# Tuning a minibinder against YcnE

The target is YcnE, a putative monooxygenase from Bacillota. Its binding site combines a stretch of helices with the neighbouring strands, and presents both charged side chains and hydrophobic patches.

Target sequence: MIVLIAKSVVPQKNKEAFLQVAEKLVSETRKEAGCIFYDFVKDSNEENVYYFVEKYTDQEAVEAHKNSEHFVTYAPKMRALREDAQLIQCDVLTFE

Starting binder, with 64 residues and three helices: QFSFRFNPNYTPEQRRSAIQAARRIGRIDPEARRIYERLRRAARGDEAELDRLVDLFNQLYMAA

Predicted complex (target, then binder):
Amino acid sequence: MIVLIAKSVVPQKNKEAFLQVAEKLVSETRKEAGCIFYDFVKDSNEENVYYFVEKYTDQEAVEAHKNSEHFVTYAPKMRALREDAQLIQCDVLTFE
Amino acid sequence: QFSFRFNPNYTPEQRRSAIQAARRIGRIDPEARRIYERLRRAARGDEAELDRLVDLFNQLYMAA
């Protein structure tokens, strides 16, 4: 299983528009067969910082998300509204 | 302040997927189109340039 942590730094003037796009992306992404969860969250301490916290069954599911119609549609809109971004991919560890 | 970016080694699958996504986004975004054309050229054997372009594209478009 794979976790993605996607940071966006969004200027105050663009917050409302960014949240509207994020809401649509969350709704569609949660319908993906390989998506276990997909949450859009605000950093509690950094005014302009938001995250998508995401979990997928495998790398194939991650690639399906990145190539989905909803992702391809909304990614340019989000890019235009944020001033910085970061994507971190993690493998979920198994403990015995 | 800007976040520190990771500069990971990308798998062949991740590279191919980035090229595919850049092609599809490039149908509607001219900047993504320019990155797609550079990715395609770099994929012909310039692995360091390819990884750098994949990271740039991921930073701009894939953080979601």
């Amino acid at each position: 299983m794979i976790v993605l942590i996607a940071k966006s730094v969004v200027p105050q003037k663009n917050k409302e528009a960014f949240l509207q796009v994020a809401e649509k992306l969350v709704s569609e992404t949660r319908k993906e067969a390989g998506c276990i969860f997909y949450d859009f969250v605000k950093d509690s301490n950094e005014e302009n910082v938001y995250y998508f916290v995401e979990k997928y069954t495998d790398q194939e599911a991650v690639e399906a998300h990145k190539n989905s119609e909803h992702f391809v549609t909304y990614a340019p809109k989000m890019r235009a509204l944020r001033e910085d971004a970061q994507l971190i991919q993690c493998d979920v560890l198994t403990f015995e | 302040q800007f976040s520190f970016r990771f500069n990971p080694n990308y798998t062949p699958e991740q590279r191919r997927s980035a090229i595919q996504a850049a092609r599809r986004i490039g149908r509607i975004d001219p900047e993504a189109r320019r990155i797609y054309e550079r990715l395609r050229r770099a994929a012909r054997g310039d692995e360091a340039e390819l990884d750098r372009l994949v990271d740039l594209f991921n930073q701009l478009y894939m953080a979601a």

All structures and binding outcomes here come from computational prediction, with nothing measured. Each variant is built on and compared with the baseline, the best design so far.

## Variant 1: Leu60Glu, Ala64His

The binder's Leu60 makes a backbone hydrogen bond to target Arg82. Its terminal Ala64 nestles against target Phe52, Phe71 and Met78 and bonds through its backbone to His65. The pair is predicted to be very harmful, leaving no reliable binding pose. Histidine may be too large and polar for that pocket, though neither mutation is tested alone.

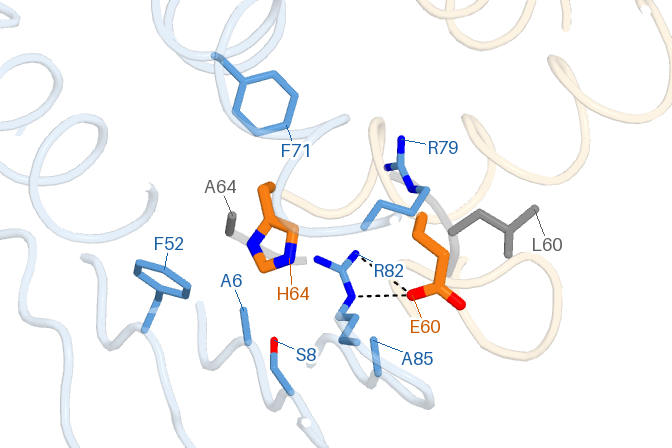
Ala64His and Leu60Glu, with old side chains gray, new ones orange, and target residues including Phe52, Phe71 and Arg82 blue. The close-ups each come from a single predicted structure, whose polar contacts are dashed; the discussion ignores those that don't recur across predictions.

## Variant 2: Ser3Glu, Gln14Ser

Ser3 bonds through its backbone to target Asp84, while Gln14 only grazes target Gln59, Glu63 and Gln89. The predicted effect is strongly negative, and the binder cannot be placed with confidence. Repulsion between the new glutamate and Asp84 is one possible cause.

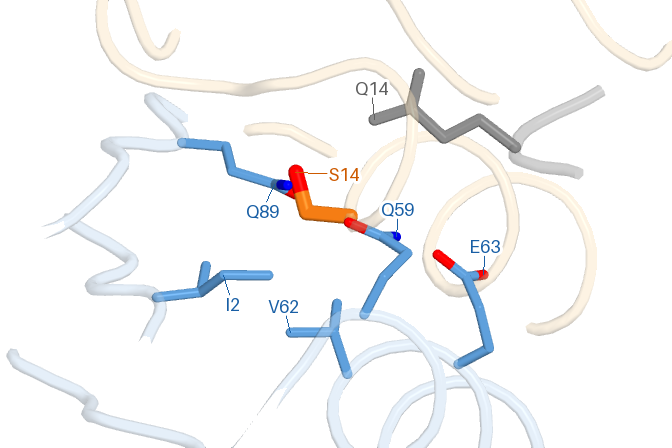
Gln14Ser on the baseline pose, near target Gln59, Glu63 and Gln89.

## Variant 3: Phe6Tyr, Glu13Thr, Glu31Asp, Tyr61Phe

Phe6 has no lasting target contact. Glu13 lies against target Glu63, Glu31 forms a salt bridge with target Arg79, and Tyr61 rests on target Pro76 and Arg79. Together the mutations are predicted to be very harmful. No dependable pose emerges, so even mostly conservative swaps can be costly in combination.

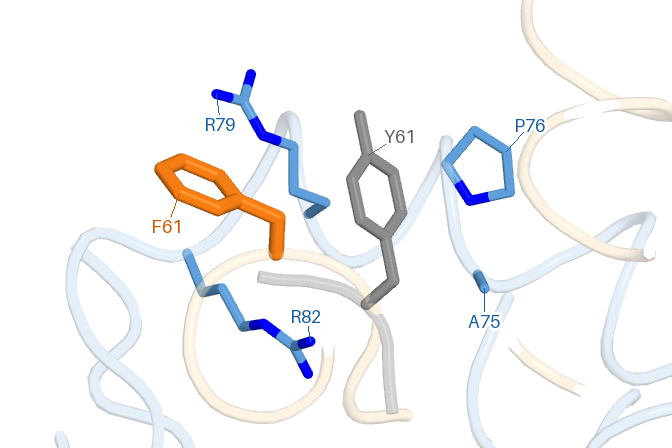
Tyr61Phe on the baseline pose, beside target Pro76 and Arg79.

## Variant 4: Phe2His, Glu13Thr, Met62Asp, Ala64Leu

Phe2 touches target Asp84 and Glu13 touches target Glu63. Met62 lies across target Lys66 and Phe71, with Ala64 in the adjacent pocket. The predicted effect is strongly negative, with no settled pose. Plausibly, aspartate suits the aromatic surface poorly or leucine overfills the pocket.

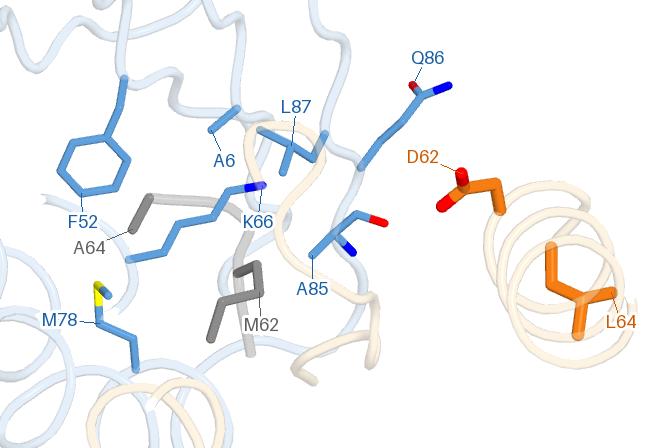
Ala64Leu and Met62Asp on the baseline pose, with target Phe52, Lys66 and Met78.

## Variant 5: Phe6Tyr, Tyr10Lys, Glu13Leu, Glu49Ala

Of these four binder residues, only Glu13 has a consistent contact, with target Glu63. The set is predicted to be very harmful, and the binder's placement becomes uncertain. The contacts do not explain this, although replacing two aromatics might disturb the binder's own fold.

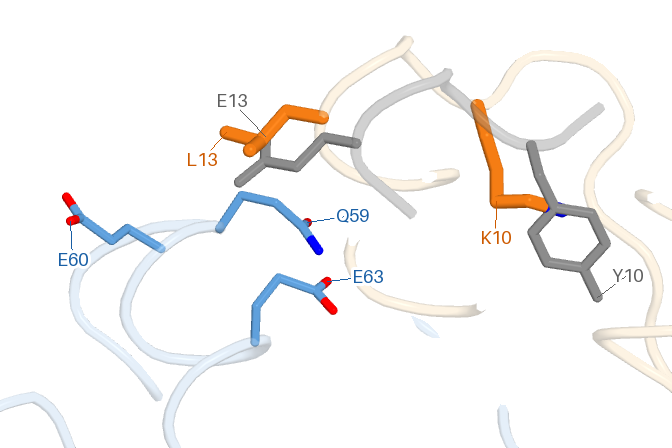
Glu13Leu and Tyr10Lys on the baseline pose, with target Gln59, Glu60 and Glu63.

## Variant 6: Arg24Lys, Leu60Pro

Arg24 grips the target through a hydrogen bond to the Asn67 backbone, a salt bridge with Glu69 and packing against Val72. Leu60 supplies a backbone bond to target Arg82. The predicted effect is strongly negative, and no clear pose remains. Lysine keeps the charge but lacks arginine's broad hydrogen-bonding group, and proline could distort the third helix.

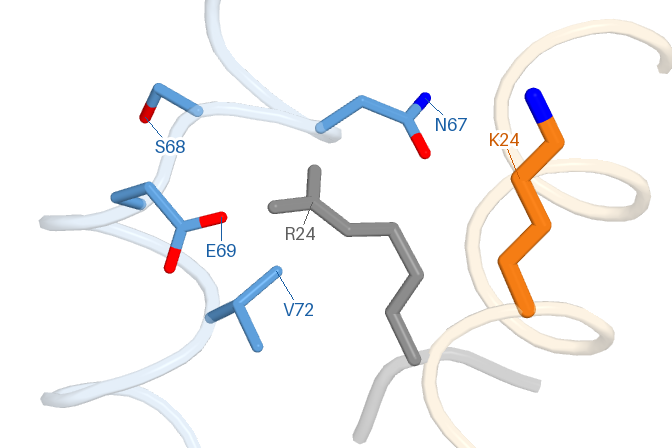
Arg24Lys on the baseline pose, facing target Asn67, Glu69 and Val72.

## Variant 7: Ala21Ser, Glu31Met

The Ala21 backbone bonds to target Asn67, and Glu31 pairs with target Arg79. Changing both is predicted to be very harmful. Ser21 finds a hydrogen bond to the backbone of target Lys66, but Met31 hardly reaches Arg79. The binder shifts, losing contacts from Glu13 and Ser17 to target Glu63 and from Ala63 to target Arg82. The new bond apparently cannot repay those losses.

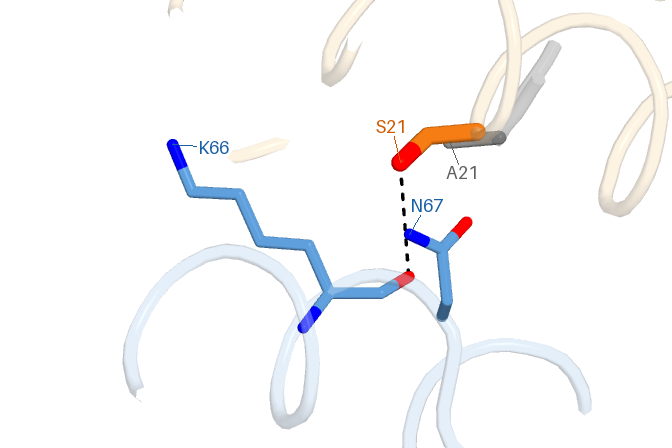
Ala21Ser beside target Lys66 and Asn67.

## Variant 8: Phe6Val, Tyr61Phe

Phe6 makes no regular contact, whereas Tyr61 covers target Pro76 and Arg79. The predicted effect is strongly negative, without a trustworthy pose. The tyrosine hydroxyl may matter, or Phe6 may support the fold. Variant 3 also changes both positions, so it cannot separate these explanations.

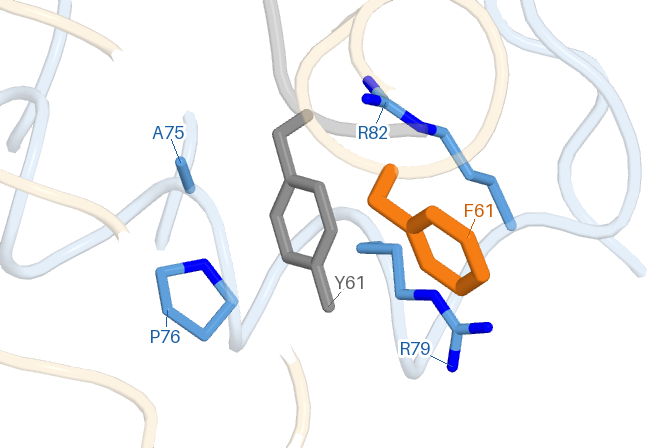
Tyr61Phe on the baseline pose, near target Pro76, Arg79 and Arg82.

## Variant 9: Gln20Arg, Asn58Tyr

Gln20 leans on target Asn67, and Asn58 has no stable target partner. This pair is predicted to be helpful and becomes the baseline. Arg20 only brushes Asn67, but Tyr58 reaches target Leu87. Arg24 gains packing against target Asn67 and Met62 a backbone bond to target Lys66. The added contacts may outweigh two drawbacks at target Glu63, which loses its packing with binder Ser17 and now sits close to the like charge of binder Glu13.

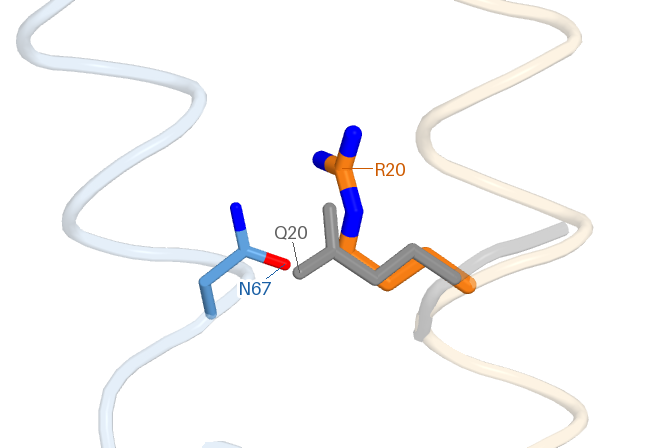
Gln20Arg next to target Asn67.

## Variant 10: Phe2Leu, Arg20Asp, Ile28Arg, Glu31Ser

Phe2 meets target Asp84, Arg20 skims target Asn67, Ile28 sits on target Pro76, and Glu31 bridges to target Arg79. The combined predicted effect is strongly negative. Leu2 and Asp20 keep similar contacts, and Arg28 gains a salt bridge to target Glu69 and a hydrogen bond to Thr73. Ser31 scarcely meets Arg79, which now bonds to binder Tyr61. The new polar contacts may be a poor trade for the lost Pro76 packing and Arg79 salt bridge.

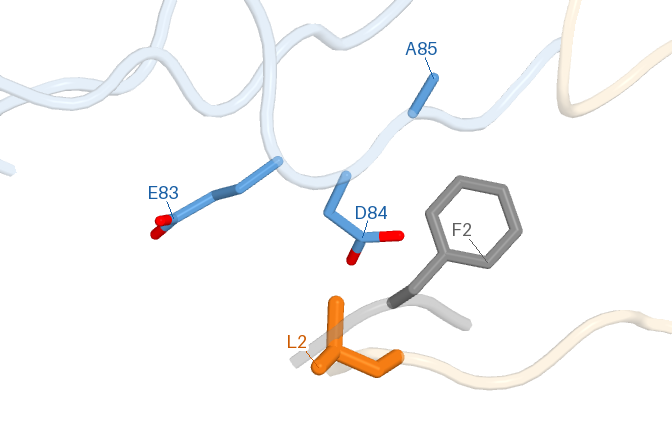
Phe2Leu beside target Glu83, Asp84 and Ala85.

## Variant 11: Glu47Arg, Met62Phe

Glu47 has no persistent contact, while Met62 lies on target Lys66 and Phe71 and makes a backbone bond to Lys66. The variant is predicted to be harmful. Phe62 retains the packing but loses the bond, and binder Tyr58 leaves target Leu87. Target Asn67 gains bonds from binder Ser17 and Ala21 but loses packing with Arg24. A rigid ring may fit here less well than flexible methionine.

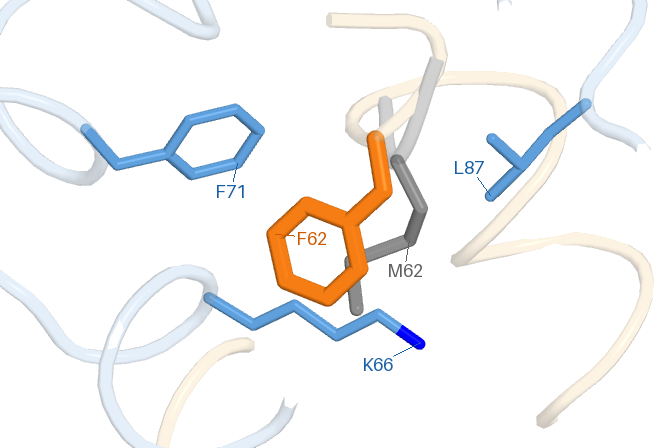
Met62Phe with target Lys66, Phe71 and Leu87.

## Variant 12: Pro12Asp, Glu13Leu, Ala48Arg, Leu60Glu

Pro12 and Ala48 do not regularly touch the target. Glu13 sits against the similarly charged target Glu63, and Leu60 touches target Arg79 while bonding to Arg82. The predicted effect is positive, so all four mutations carry forward.

Leu13 packs along target Gln59, Glu60 and Glu63, and the binder's Glu60 forms a salt bridge with target Arg79 while keeping its backbone bond. Binder Gln14 and Ser17 gain contacts, although Glu31 loses its bridge and Arg24 and Tyr58 lose some packing. Relief of charge repulsion and the new ion pair are likely contributors. Glu13Leu and Leu60Glu also appear in variants 5 and 1, which suggests that their companions or the earlier baseline account for those losses.

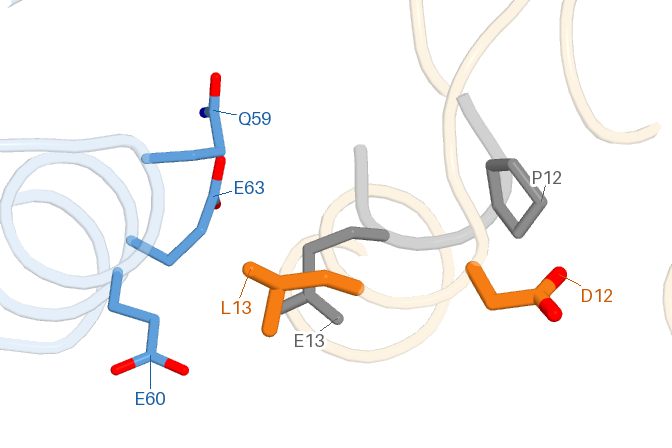
Glu13Leu and Pro12Asp with target Gln59, Glu60 and Glu63.

## Variant 13: Leu13Asn, Asp29Phe, Ala63Ser, Ala64Arg

Leu13 lies along target Gln59, Glu60 and Glu63, and Asp29 touches target Pro76. Ala63 bonds through its backbone to target Arg82, and Ala64 occupies the hydrophobic pocket. These mutations are predicted to be very harmful, yielding no convincing pose. A long, charged arginine in that pocket is a natural suspect.

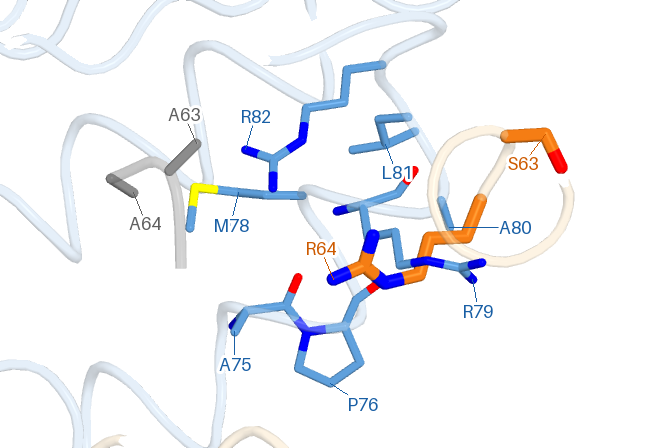
Ala64Arg and Ala63Ser on the baseline pose, with target Met78, Arg79 and Arg82.

## Variant 14: Arg24Trp, Ile28Trp

Arg24 engages target Asn67, Glu69 and Val72, and one helical turn away Ile28 contacts target Pro76. The predicted effect is strongly negative, with the pose unresolved. Tryptophan cannot reproduce the salt bridge, and two bulky rings may crowd the target's helix.

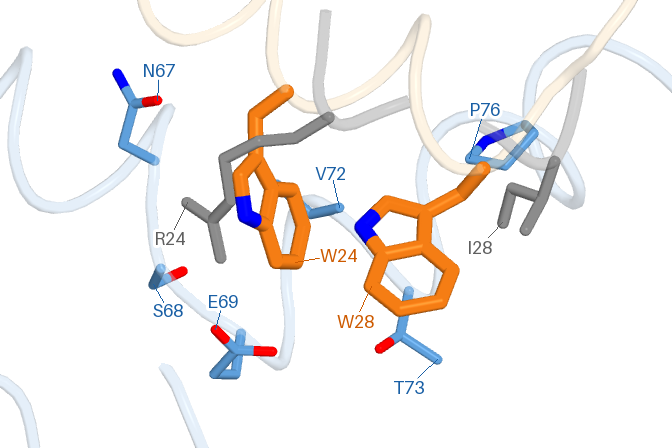
Arg24Trp and Ile28Trp on the baseline pose, opposite target Glu69, Val72 and Pro76.

## Variant 15: Arg20Lys, Tyr58Phe

In the current baseline, Arg20 rests against target Asn67, while Tyr58 hydrogen-bonds to target Glu63 and lies along Lys66. The swap is predicted to be helpful, and both mutations are kept. Lys20 and Phe58 preserve the packing, and the hydrogen bond goes with the hydroxyl. That bond seems dispensable, but the contacts do not explain the gain.

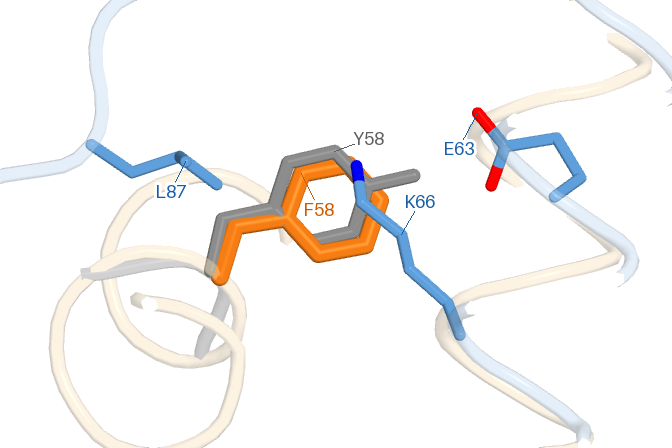
Tyr58Phe with target Glu63, Lys66 and Leu87.

## Variant 16: Gln59Trp, Ala63Tyr

The binder's Gln59 touches target Leu87 and hydrogen-bonds to its backbone, and Ala63 makes a backbone bond to target Arg82. For this pair the predicted effect is strongly negative, and no credible pose is found. Large aromatics could obstruct the close approach that both bonds need.

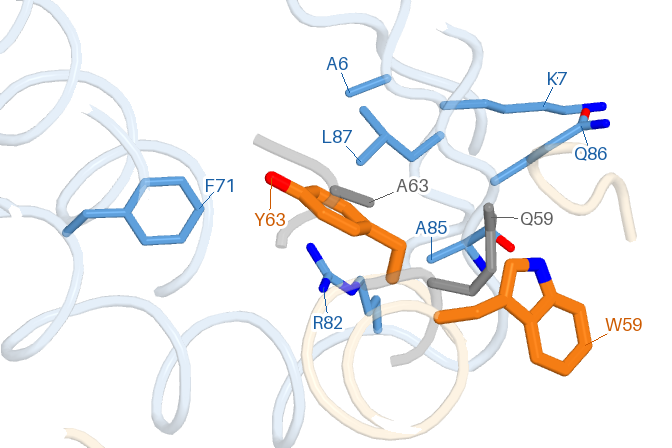
Ala63Tyr and Gln59Trp on the baseline pose, with target Phe71, Arg82 and Leu87.

## Variant 17: Gln14Arg, Ser17Phe, Ala21Gln, Gln59Trp

Gln14 touches target Gln59, Ser17 bonds to target Glu63 and Asn67, and the Ala21 backbone also bonds to Asn67. The binder's own Gln59 holds target Leu87. The combination is predicted to be very harmful, leaving the binding mode undefined. Every replacement is larger, so crowding and lost hydrogen bonds are both plausible.

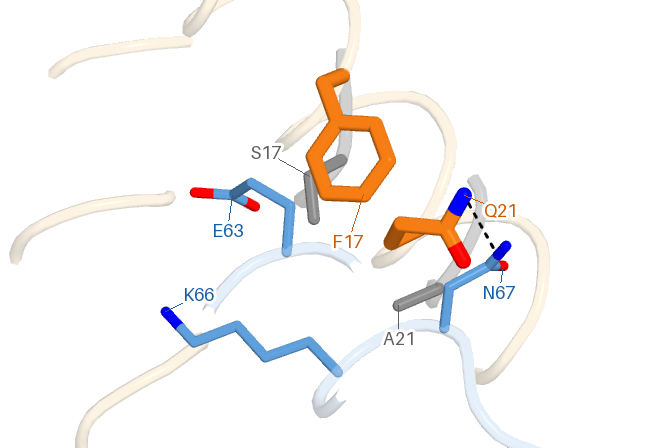
Ser17Phe and Ala21Gln on the baseline pose, facing target Glu63, Lys66 and Asn67.

## What the predictions favor

The best design is variant 15, which is predicted to bind far better than the start. It carries Pro12Asp, Glu13Leu, Gln20Lys, Ala48Arg, Asn58Phe and Leu60Glu.

Final sequence: QFSFRFNPNYTDLQRRSAIKAARRIGRIDPEARRIYERLRRAARGDERELDRLVDLFFQEYMAA

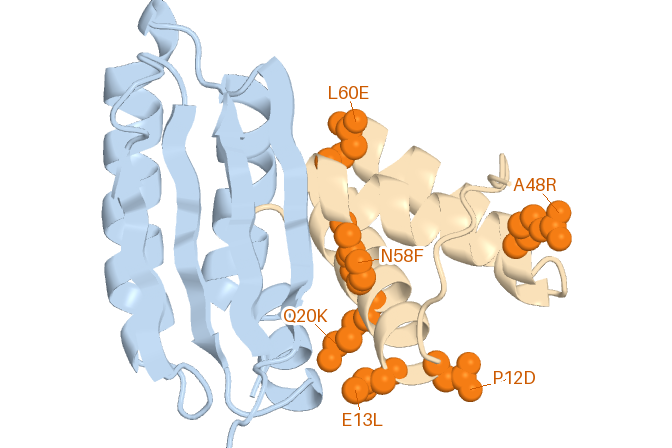
The final complex, with the target pale blue, the binder pale orange and the changed side chains as orange spheres.

Along the binder's first helix, the predictions favor uncharged leucine at 13 against target Glu60 and Glu63. Small Ser17 and Ala21 bond to target Asn67, with Lys20 packed alongside. Arg24 pairs with target Glu69, and the aliphatic Ile25 and Ile28 cover the patch formed by target Val72 and Pro76.

At the binder's other end, they favor an aromatic ring at 58 against target Lys66, glutamine at 59 for the backbone of target Leu87, and Glu60 with Tyr61 around target Arg79. Flexible Met62 and small Ala63 and Ala64 complete the interface, with the last residue tucked against target Phe52, Phe71 and Met78.

The predictions argue against bulk or charge in that tail, large side chains at binder positions 17, 21 and 59, and replacing Arg24 or Ile28. Binder Phe6 also deserves caution despite lacking a regular target contact. Because every variant changes several residues, these preferences are inferences from combinations.